# Editing a nanobody against formamidopyrimidine-DNA glycosylase

The surface covered by this nanobody consisted mostly of loops, where tryptophans and a phenylalanine lay among charged side chains, bordered by an aromatic patch of helix and a short stretch of strand. It belonged to formamidopyrimidine-DNA glycosylase, a DNA repair enzyme, from Verrucomicrobiota. All structures were predicted, and each effect reflected a computed assessment of the interface, not a measurement.

Target sequence: MPELAEVEYFRKRWNPGLGRVVRAVRLNPQARVGRGGDVPAMTKALVGAKLLESFAAAKQMAFRFSGKVWIGVHLGMTGRLEAGDADREPTPYDHFKLMMTGGKELAFVDPRQFGRILFWQGEGVPPWWEKIPPAILSPEFTVGVVEVFLRRRARTAIKAVLLMQERFPGIGNWMADEVLWRAGFHPMAKAGSFGPKSVRKLHTTLREVCAEAMEVIGKDWSDPPDSWLFNHRWKDGGRCPRSKRPLVREDVGGRTTCWSPVRQVLGAERR

Starting nanobody sequence: DVQLQASGGGSVQAGGSLRLSCVASQNLSDFNSYGWYRQVPGSQRERVALIREDNVIYAGSVEGRFTISRDNAKNSIYLQMNNLKPEDSAVYYCRARPDKAYWGQGTQVTVSS

The two are predicted to dock like this:
């Protein structure tokens, strides 16, 4: 599933469309990605509109067009953005496409169709964009904000709390594992048990992992360094890149979770 | 160790197509990423296409012309290359990555004007 950094990478795949005008819109009417939207209104608003700007936040993207038109994209599990020339080979999963001037084609490809296309036209920013909480890398994401949220979720395992987009926008399964592994906290530690030093460490580690993920994956999908947990967590039998001891890979709250039992001991969070 | 055997290279005129194959000695489901890279003499290997988990990405120079796929039952990774250009001429390598990268032996692709 695309998380914060993967979404930033894919946002830029539509950059060939910047400054170009939409000539035609193709949406597969049977595809789930456009469900709940007004396809005729979206098509009418988009044809003749110029792509002005794009944004990524959390696990979502927004594309601003002339005429106060906005398209939102959520990649879901398997979604990706592509751009091509007029001779681009179509895929069976090209569920939404913008045919642009200059022979450019912008495609949303989603084999499993868990993604979503959103449409909005109006003043300001779309409601579905405006409600996205402050980014983890923003100044508004303070230690105090984290502390208050952990208290409100006091009886919930920290792994599940980090996946809550309400407070930790863009953190998904692999990033949550990476954060907990670097910070040295057990994924089943209760959020209410985190002491002041541990809240500060969690906050710092969240920002570090997000910043590094954006630089490595968000920039150009480079291989993460072997020093990250990332390369070792995808299947059973992995070894911790720091301790060299076996990793545990189990289901925690319905999510496959990977951690180092040597480094991530229950109770460490109480400091 | 993982063994990777790449094949399917050859010579083709510009605008033509080729399909590369890479067979792994172990189940592909045991690894987190698979890809194709290419190299011309005197240059670094460049990434052409990658599958990491369920995410597929392409180099901008091949996007829309090349398609990576896999068949877990055959332990195989494929690269369908359409509308080939002379600048696509290179040695193509398959790669699989669990905790470290494993490389196949190259297969030459030559595209003539």

Residues were numbered sequentially along each chain, not by an antibody scheme. Each mutant was made from, and compared with, the best design up to that point, called the reference.

## CDR2 and the surrounding aromatic contacts

I57Y, in CDR2, was predicted to weaken binding greatly. The binder's Ile57 had nestled against Tyr9 and Phe10 of the target helix and Trp221 of a target loop. Tyrosine still reached Tyr9 and Trp221 but lost Phe10, suggesting that a compact, branched side chain fitted among these rings better than a long, flat one.

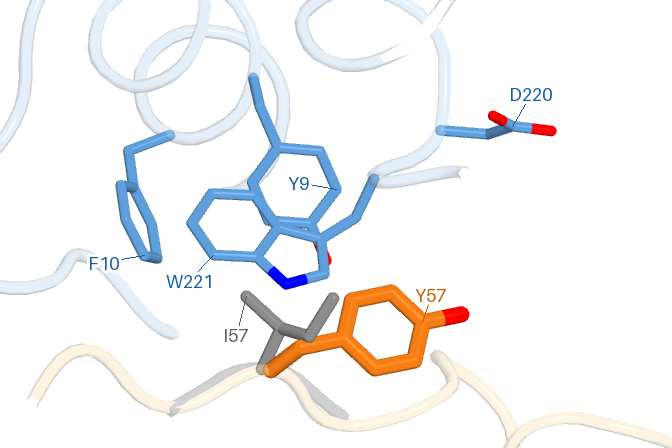
I57Y near target Tyr9, Phe10 and Trp221, with the old side chain in gray, the new one in orange and target residues in blue. In every panel, a dashed line is a polar contact in that particular model; some don't hold up in repeat predictions, and the text doesn't count them.

Next door, the Y58R mutant was predicted to bind far worse. Tyr58 had only grazed target Tyr9, Arg80 and Glu82. Arginine formed a salt bridge with Glu82 but also brought its positive charge close to target Arg80 and Arg88. Repulsion may have outweighed both the bridge and a new contact between binder Pro98 and target Lys235.

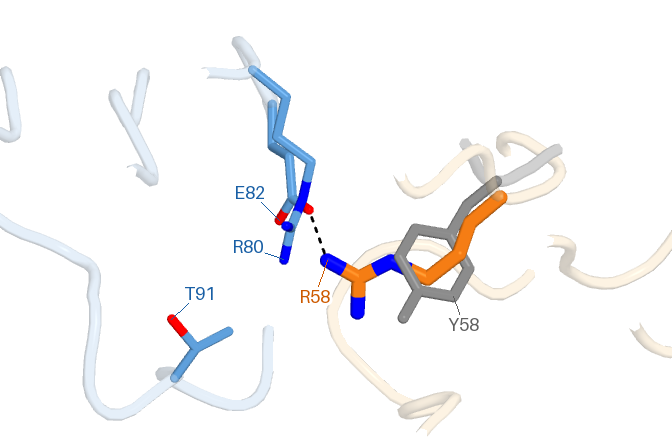
Y58R beside target Arg80, Glu82 and Thr91.

E53Y, also in CDR2, was predicted to diminish binding. Glu53 had rested against target Trp234, and tyrosine kept that contact while adding a hydrogen bond to the same residue. These contacts did not explain the decline.

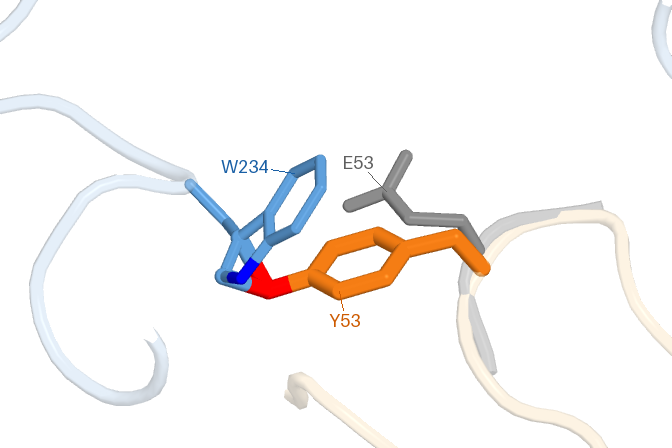
E53Y beside target Trp234.

F31D/I57Y, which paired a CDR1 edit with the earlier tyrosine, was predicted to be strongly deleterious. Binder Phe31 had made no consistent contact with the target. The mutant could not be placed reliably on the target, so its contacts were unknown. I57Y had been costly alone, and the aspartate's share could not be separated.

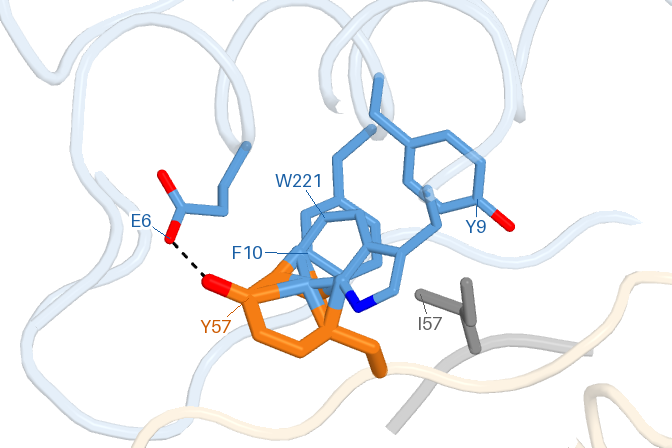
The I57Y edit of F31D/I57Y, with target Glu6, Tyr9, Phe10 and Trp221.

## CDR3 and CDR2 along the acidic loop

In CDR3, R95M was predicted to weaken binding. Arg95 had formed a salt bridge with target Asp223, whereas methionine found no lasting partner. Because methionine is also long and flexible, the missing positive charge was the likely cause.

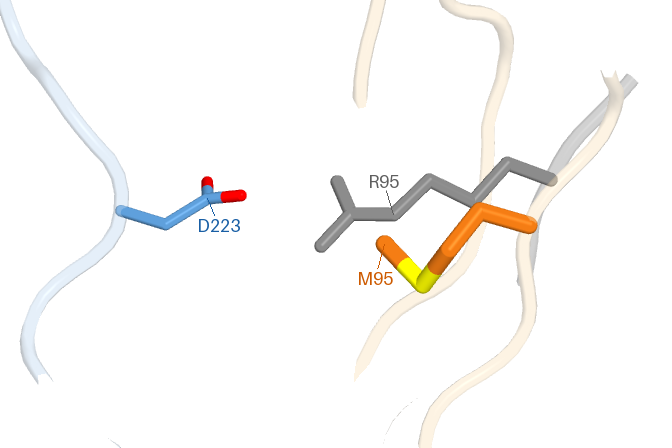
R95M beside target Asp223.

D99S, further along CDR3, was predicted to boost binding and was carried into the reference. Asp99 had brushed target Asp226, Asn231 and His232, and serine remained in light contact with Asp226 and His232. Removing a negative charge near Asp226 plausibly eased repulsion. Elsewhere, binder Asp30 gained a salt bridge with target Lys235, while binder Glu53 lost its contact with target Trp234.

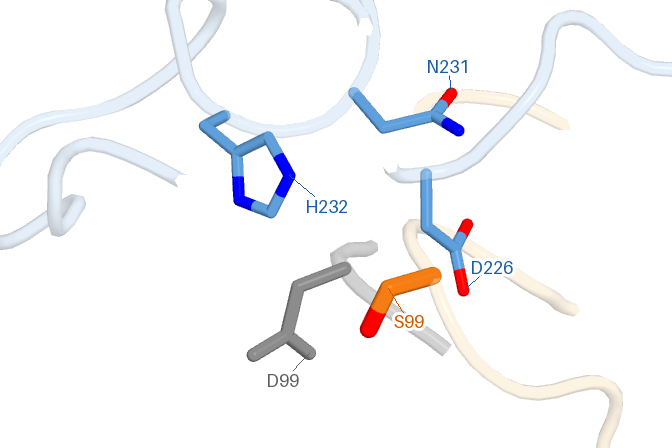
D99S with target Asp226, Asn231 and His232.

The CDR2 double mutant R52F/N55F was predicted to bind worse than this new reference. Arg52 had lain against target Trp221, Pro224 and Phe230 and formed a salt bridge with Asp223; phenylalanine met only Phe230 and Trp234. Asn55 had touched target Trp221, and its replacement also reached Met1, Pro2 and Glu6. However, binder Asp30, Ile57 and Asn82 lost their respective interactions with target Lys235, Phe10 and Glu89. The added aromatic surface apparently did not repay these losses, though neither edit could be blamed alone.

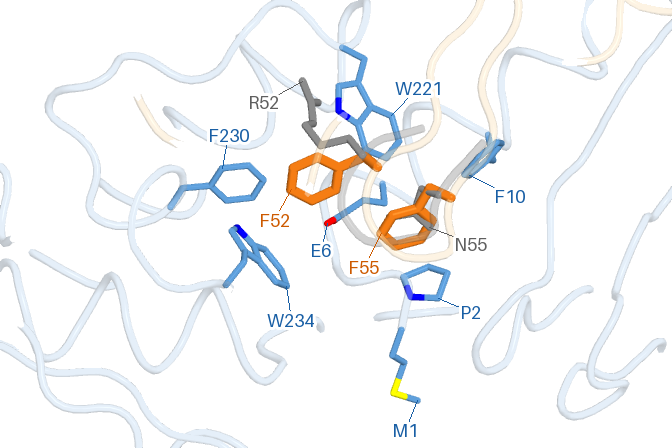
R52F/N55F with target Met1, Pro2, Glu6, Trp221, Phe230 and Trp234.

R97K, in CDR3, was predicted to be neutral, and the reference stayed as it was. Arg97 had formed salt bridges with target Asp223 and Asp226, while lysine kept only the latter. Pairing with Asp226 seemed sufficient at this position.

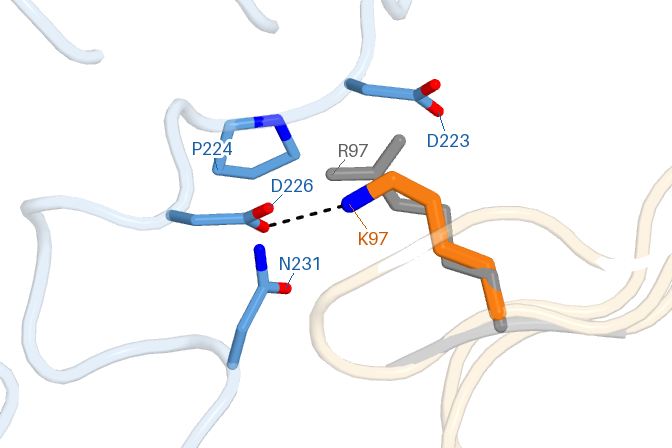
R97K near target Asp223, Pro224 and Asp226.

## CDR1 and CDR2 around the target's aromatic residues

The CDR1 edit N32A was predicted to diminish binding. Alanine, like asparagine, sat against target Trp234. Binder Glu53 regained its contact with that ring and binder Ser99 settled against target His232, but the salt bridge from binder Asp30 to target Lys235 disappeared. The cost may have come from this wider rearrangement.

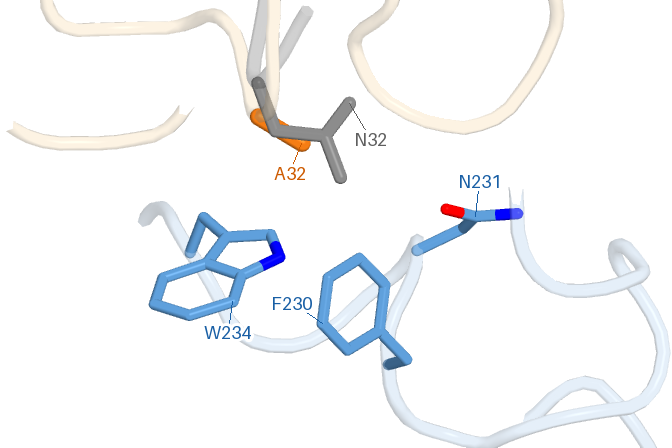
N32A with target Phe230, Asn231 and Trp234.

For R52M/I57Y, both in CDR2, the prediction was much weaker binding. Methionine kept only target Phe230 from the partners of Arg52, giving up Trp221, Pro224 and the Asp223 salt bridge. Tyr57 this time touched all three target rings that isoleucine had. The binder also lost the Asp30 salt bridge, the hydrogen bond from its framework Arg47 to the backbone of target Asp220, and the contact of Asn55 with target Trp221. Tyr57 thus accompanied a large decline even with Phe10 retained, hinting that its bulk could disturb neighboring contacts, although R52M may have contributed.

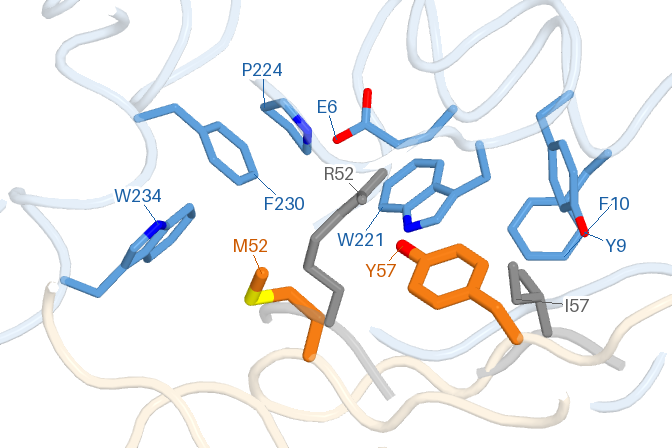
R52M/I57Y among target Tyr9, Phe10, Trp221, Pro224 and Phe230.

F31T, in CDR1, was predicted to be deleterious. Phe31 had just skimmed target Trp234 in this reference, and threonine made no persistent contact, while binder Glu53 returned to that tryptophan. So small a contact change explained little; the phenyl ring may have helped to shape CDR1.

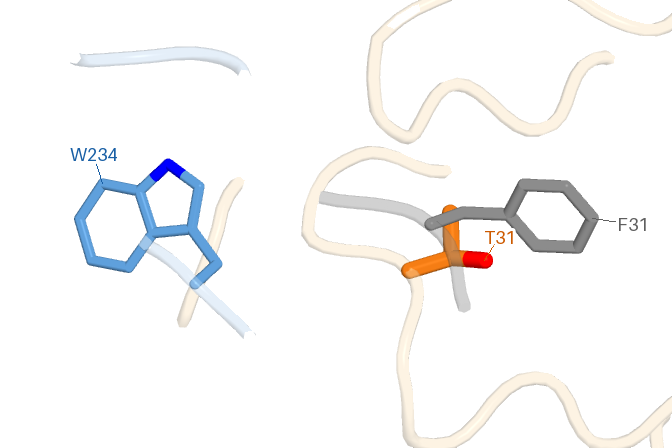
F31T beside target Trp234.

Y58P/R97S, spanning CDR2 and CDR3, was predicted to diminish binding sharply. Proline replaced the glancing contacts of Tyr58 with a backbone hydrogen bond to target Tyr9 and packing against Glu82. Serine lost both salt bridges of Arg97. Binder Arg52 switched from target Asp223 to Glu6, and binder Asp54 paired with target Arg112, while the Asp30 bridge and the Asn55 contact with target Trp221 vanished. A loosened hold on the acidic loop was one plausible cause, and backbone strain from proline another.

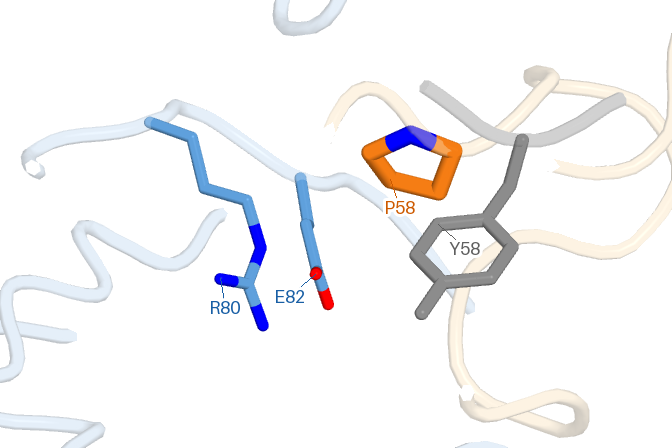
The Y58P edit of Y58P/R97S, beside target Arg80 and Glu82.

Back in CDR1, the N32D mutant was predicted to bind much worse. Aspartate still lay against target Trp234, as did binder Glu53 once more, but binder Asp30 lost its salt bridge and Asn55 lost target Trp221. Since aspartate nearly matches asparagine in shape, the likely problem was a negative charge partly shielded from water by an aromatic ring.

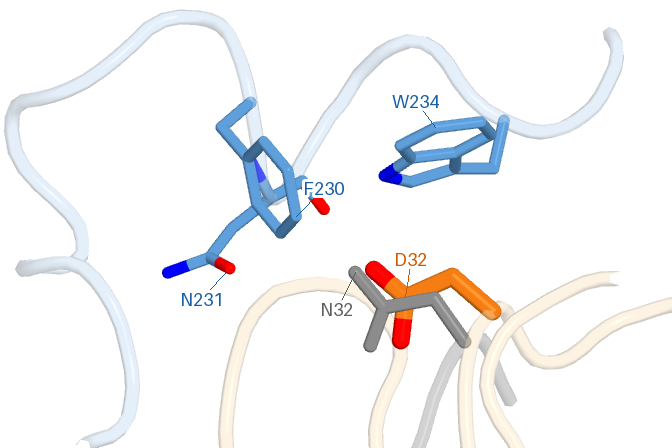
N32D with target Phe230, Asn231 and Trp234.

## The CDRs facing target Asp226 to Lys235

N32A/P98G, in CDR1 and CDR3, was predicted to strengthen binding, and both edits joined D99S in the reference. Asn32 and Pro98 had both leaned on target Trp234. Glycine left that ring and only brushed target Asn231, while Ala32 now reached Phe230 as well as Trp234. Binder Glu53 and Asn55 gained contacts with target Trp234 and Pro2, respectively. Binder Arg97 let go of target Asp223, and the Asp30 bridge to target Lys235 became simple packing.

N32A alone had been unfavorable, so glycine made the difference in that background, perhaps by letting alanine sit closer to the aromatic pair. P98G was never tried alone, leaving open whether alanine was needed.

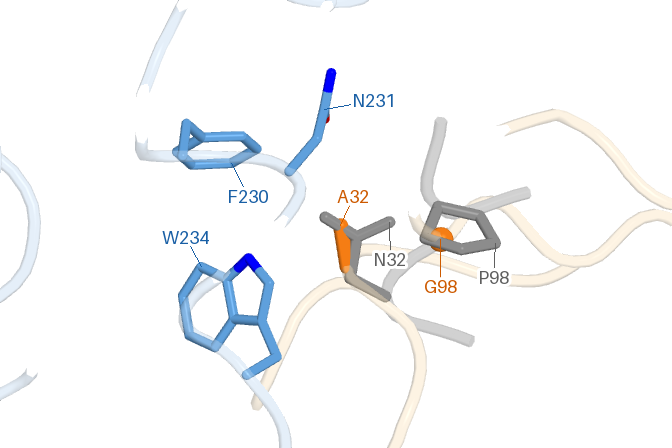
N32A/P98G with target Phe230, Asn231 and Trp234.

D30K/N55F, in CDR1 and CDR2, was predicted to weaken binding severely. Asp30 had rested against target Lys235, which the new lysine scarcely reached, as might be expected of like charges. Phe55 exchanged the asparagine's contact with target Pro2 for Trp221, and binder Arg52 moved from Trp221 to Trp234. Either charge repulsion or crowding around Trp221 could have been responsible.

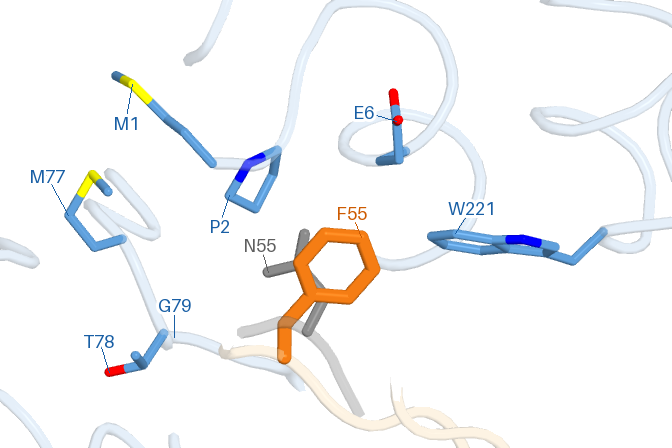
The N55F edit of D30K/N55F, near target Met1, Pro2, Thr78 and Trp221.

R97K, now made beside Gly98, was predicted to be beneficial and was kept. Arginine and lysine each formed a salt bridge with target Asp226, and binder Ser99 gained a hydrogen bond to target His232. When this edit had been neutral, it had cost a bridge to Asp223. Here that bridge was already absent, which may have allowed a small adjustment of CDR3 to yield a net gain.

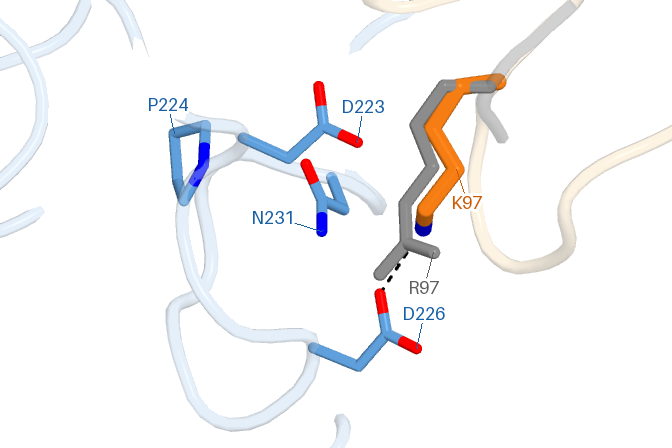
R97K in the N32A/P98G/D99S background, near target Asp223, Asp226 and Asn231.

## The whole interface

The best design was N32A/R97K/P98G/D99S. It was predicted to bind far better than the starting nanobody, with a confidently modelled interface.

Final nanobody sequence: DVQLQASGGGSVQAGGSLRLSCVASQNLSDFASYGWYRQVPGSQRERVALIREDNVIYAGSVEGRFTISRDNAKNSIYLQMNNLKPEDSAVYYCRAKGSKAYWGQGTQVTVSS

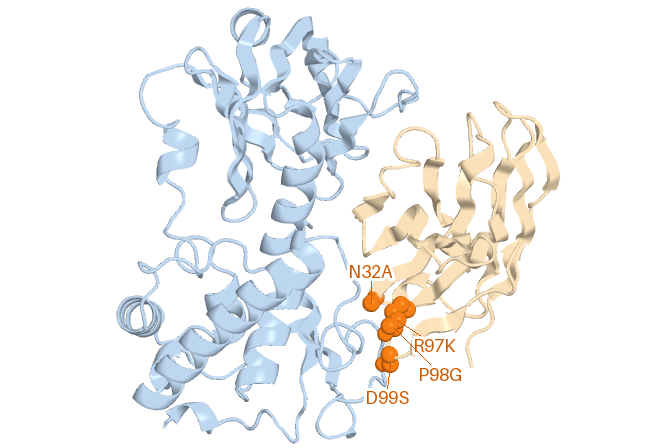
The final complex, with the target in pale blue, the binder in pale orange and side chains that differ from the start as orange spheres.

The predictions favored a binder that fitted closely around the target's aromatic residues and offered positive charge to its acidic loop. On the aromatic side, this meant a compact, branched Ile57 against target Tyr9, Phe10 and Trp221, a long Arg52 across Trp221 and Phe230, and a small, uncharged residue at binder position 32 against Trp234. On the acidic side, binder Arg95 paired with Asp223 and Lys97 with Asp226, followed by small, neutral Gly98 and Ser99. Framework contacts, including hydrogen bonds from Arg47 to the backbone of target Asp220 and Trp221 and from Gly64 to target Glu89, extended the interface but were not tested by edits.

The predictions disfavored tyrosine at binder positions 53 and 57, arginine at 58, threonine at 31, negative charge at 32 or 99, and loss of the positive charge at 95. Alanine at 32 was favored only alongside Gly98. Replacing Asp30, Arg52 or Asn55, putting proline at 58 or removing the charge at 97 also fared poorly, although that evidence came only from double mutants.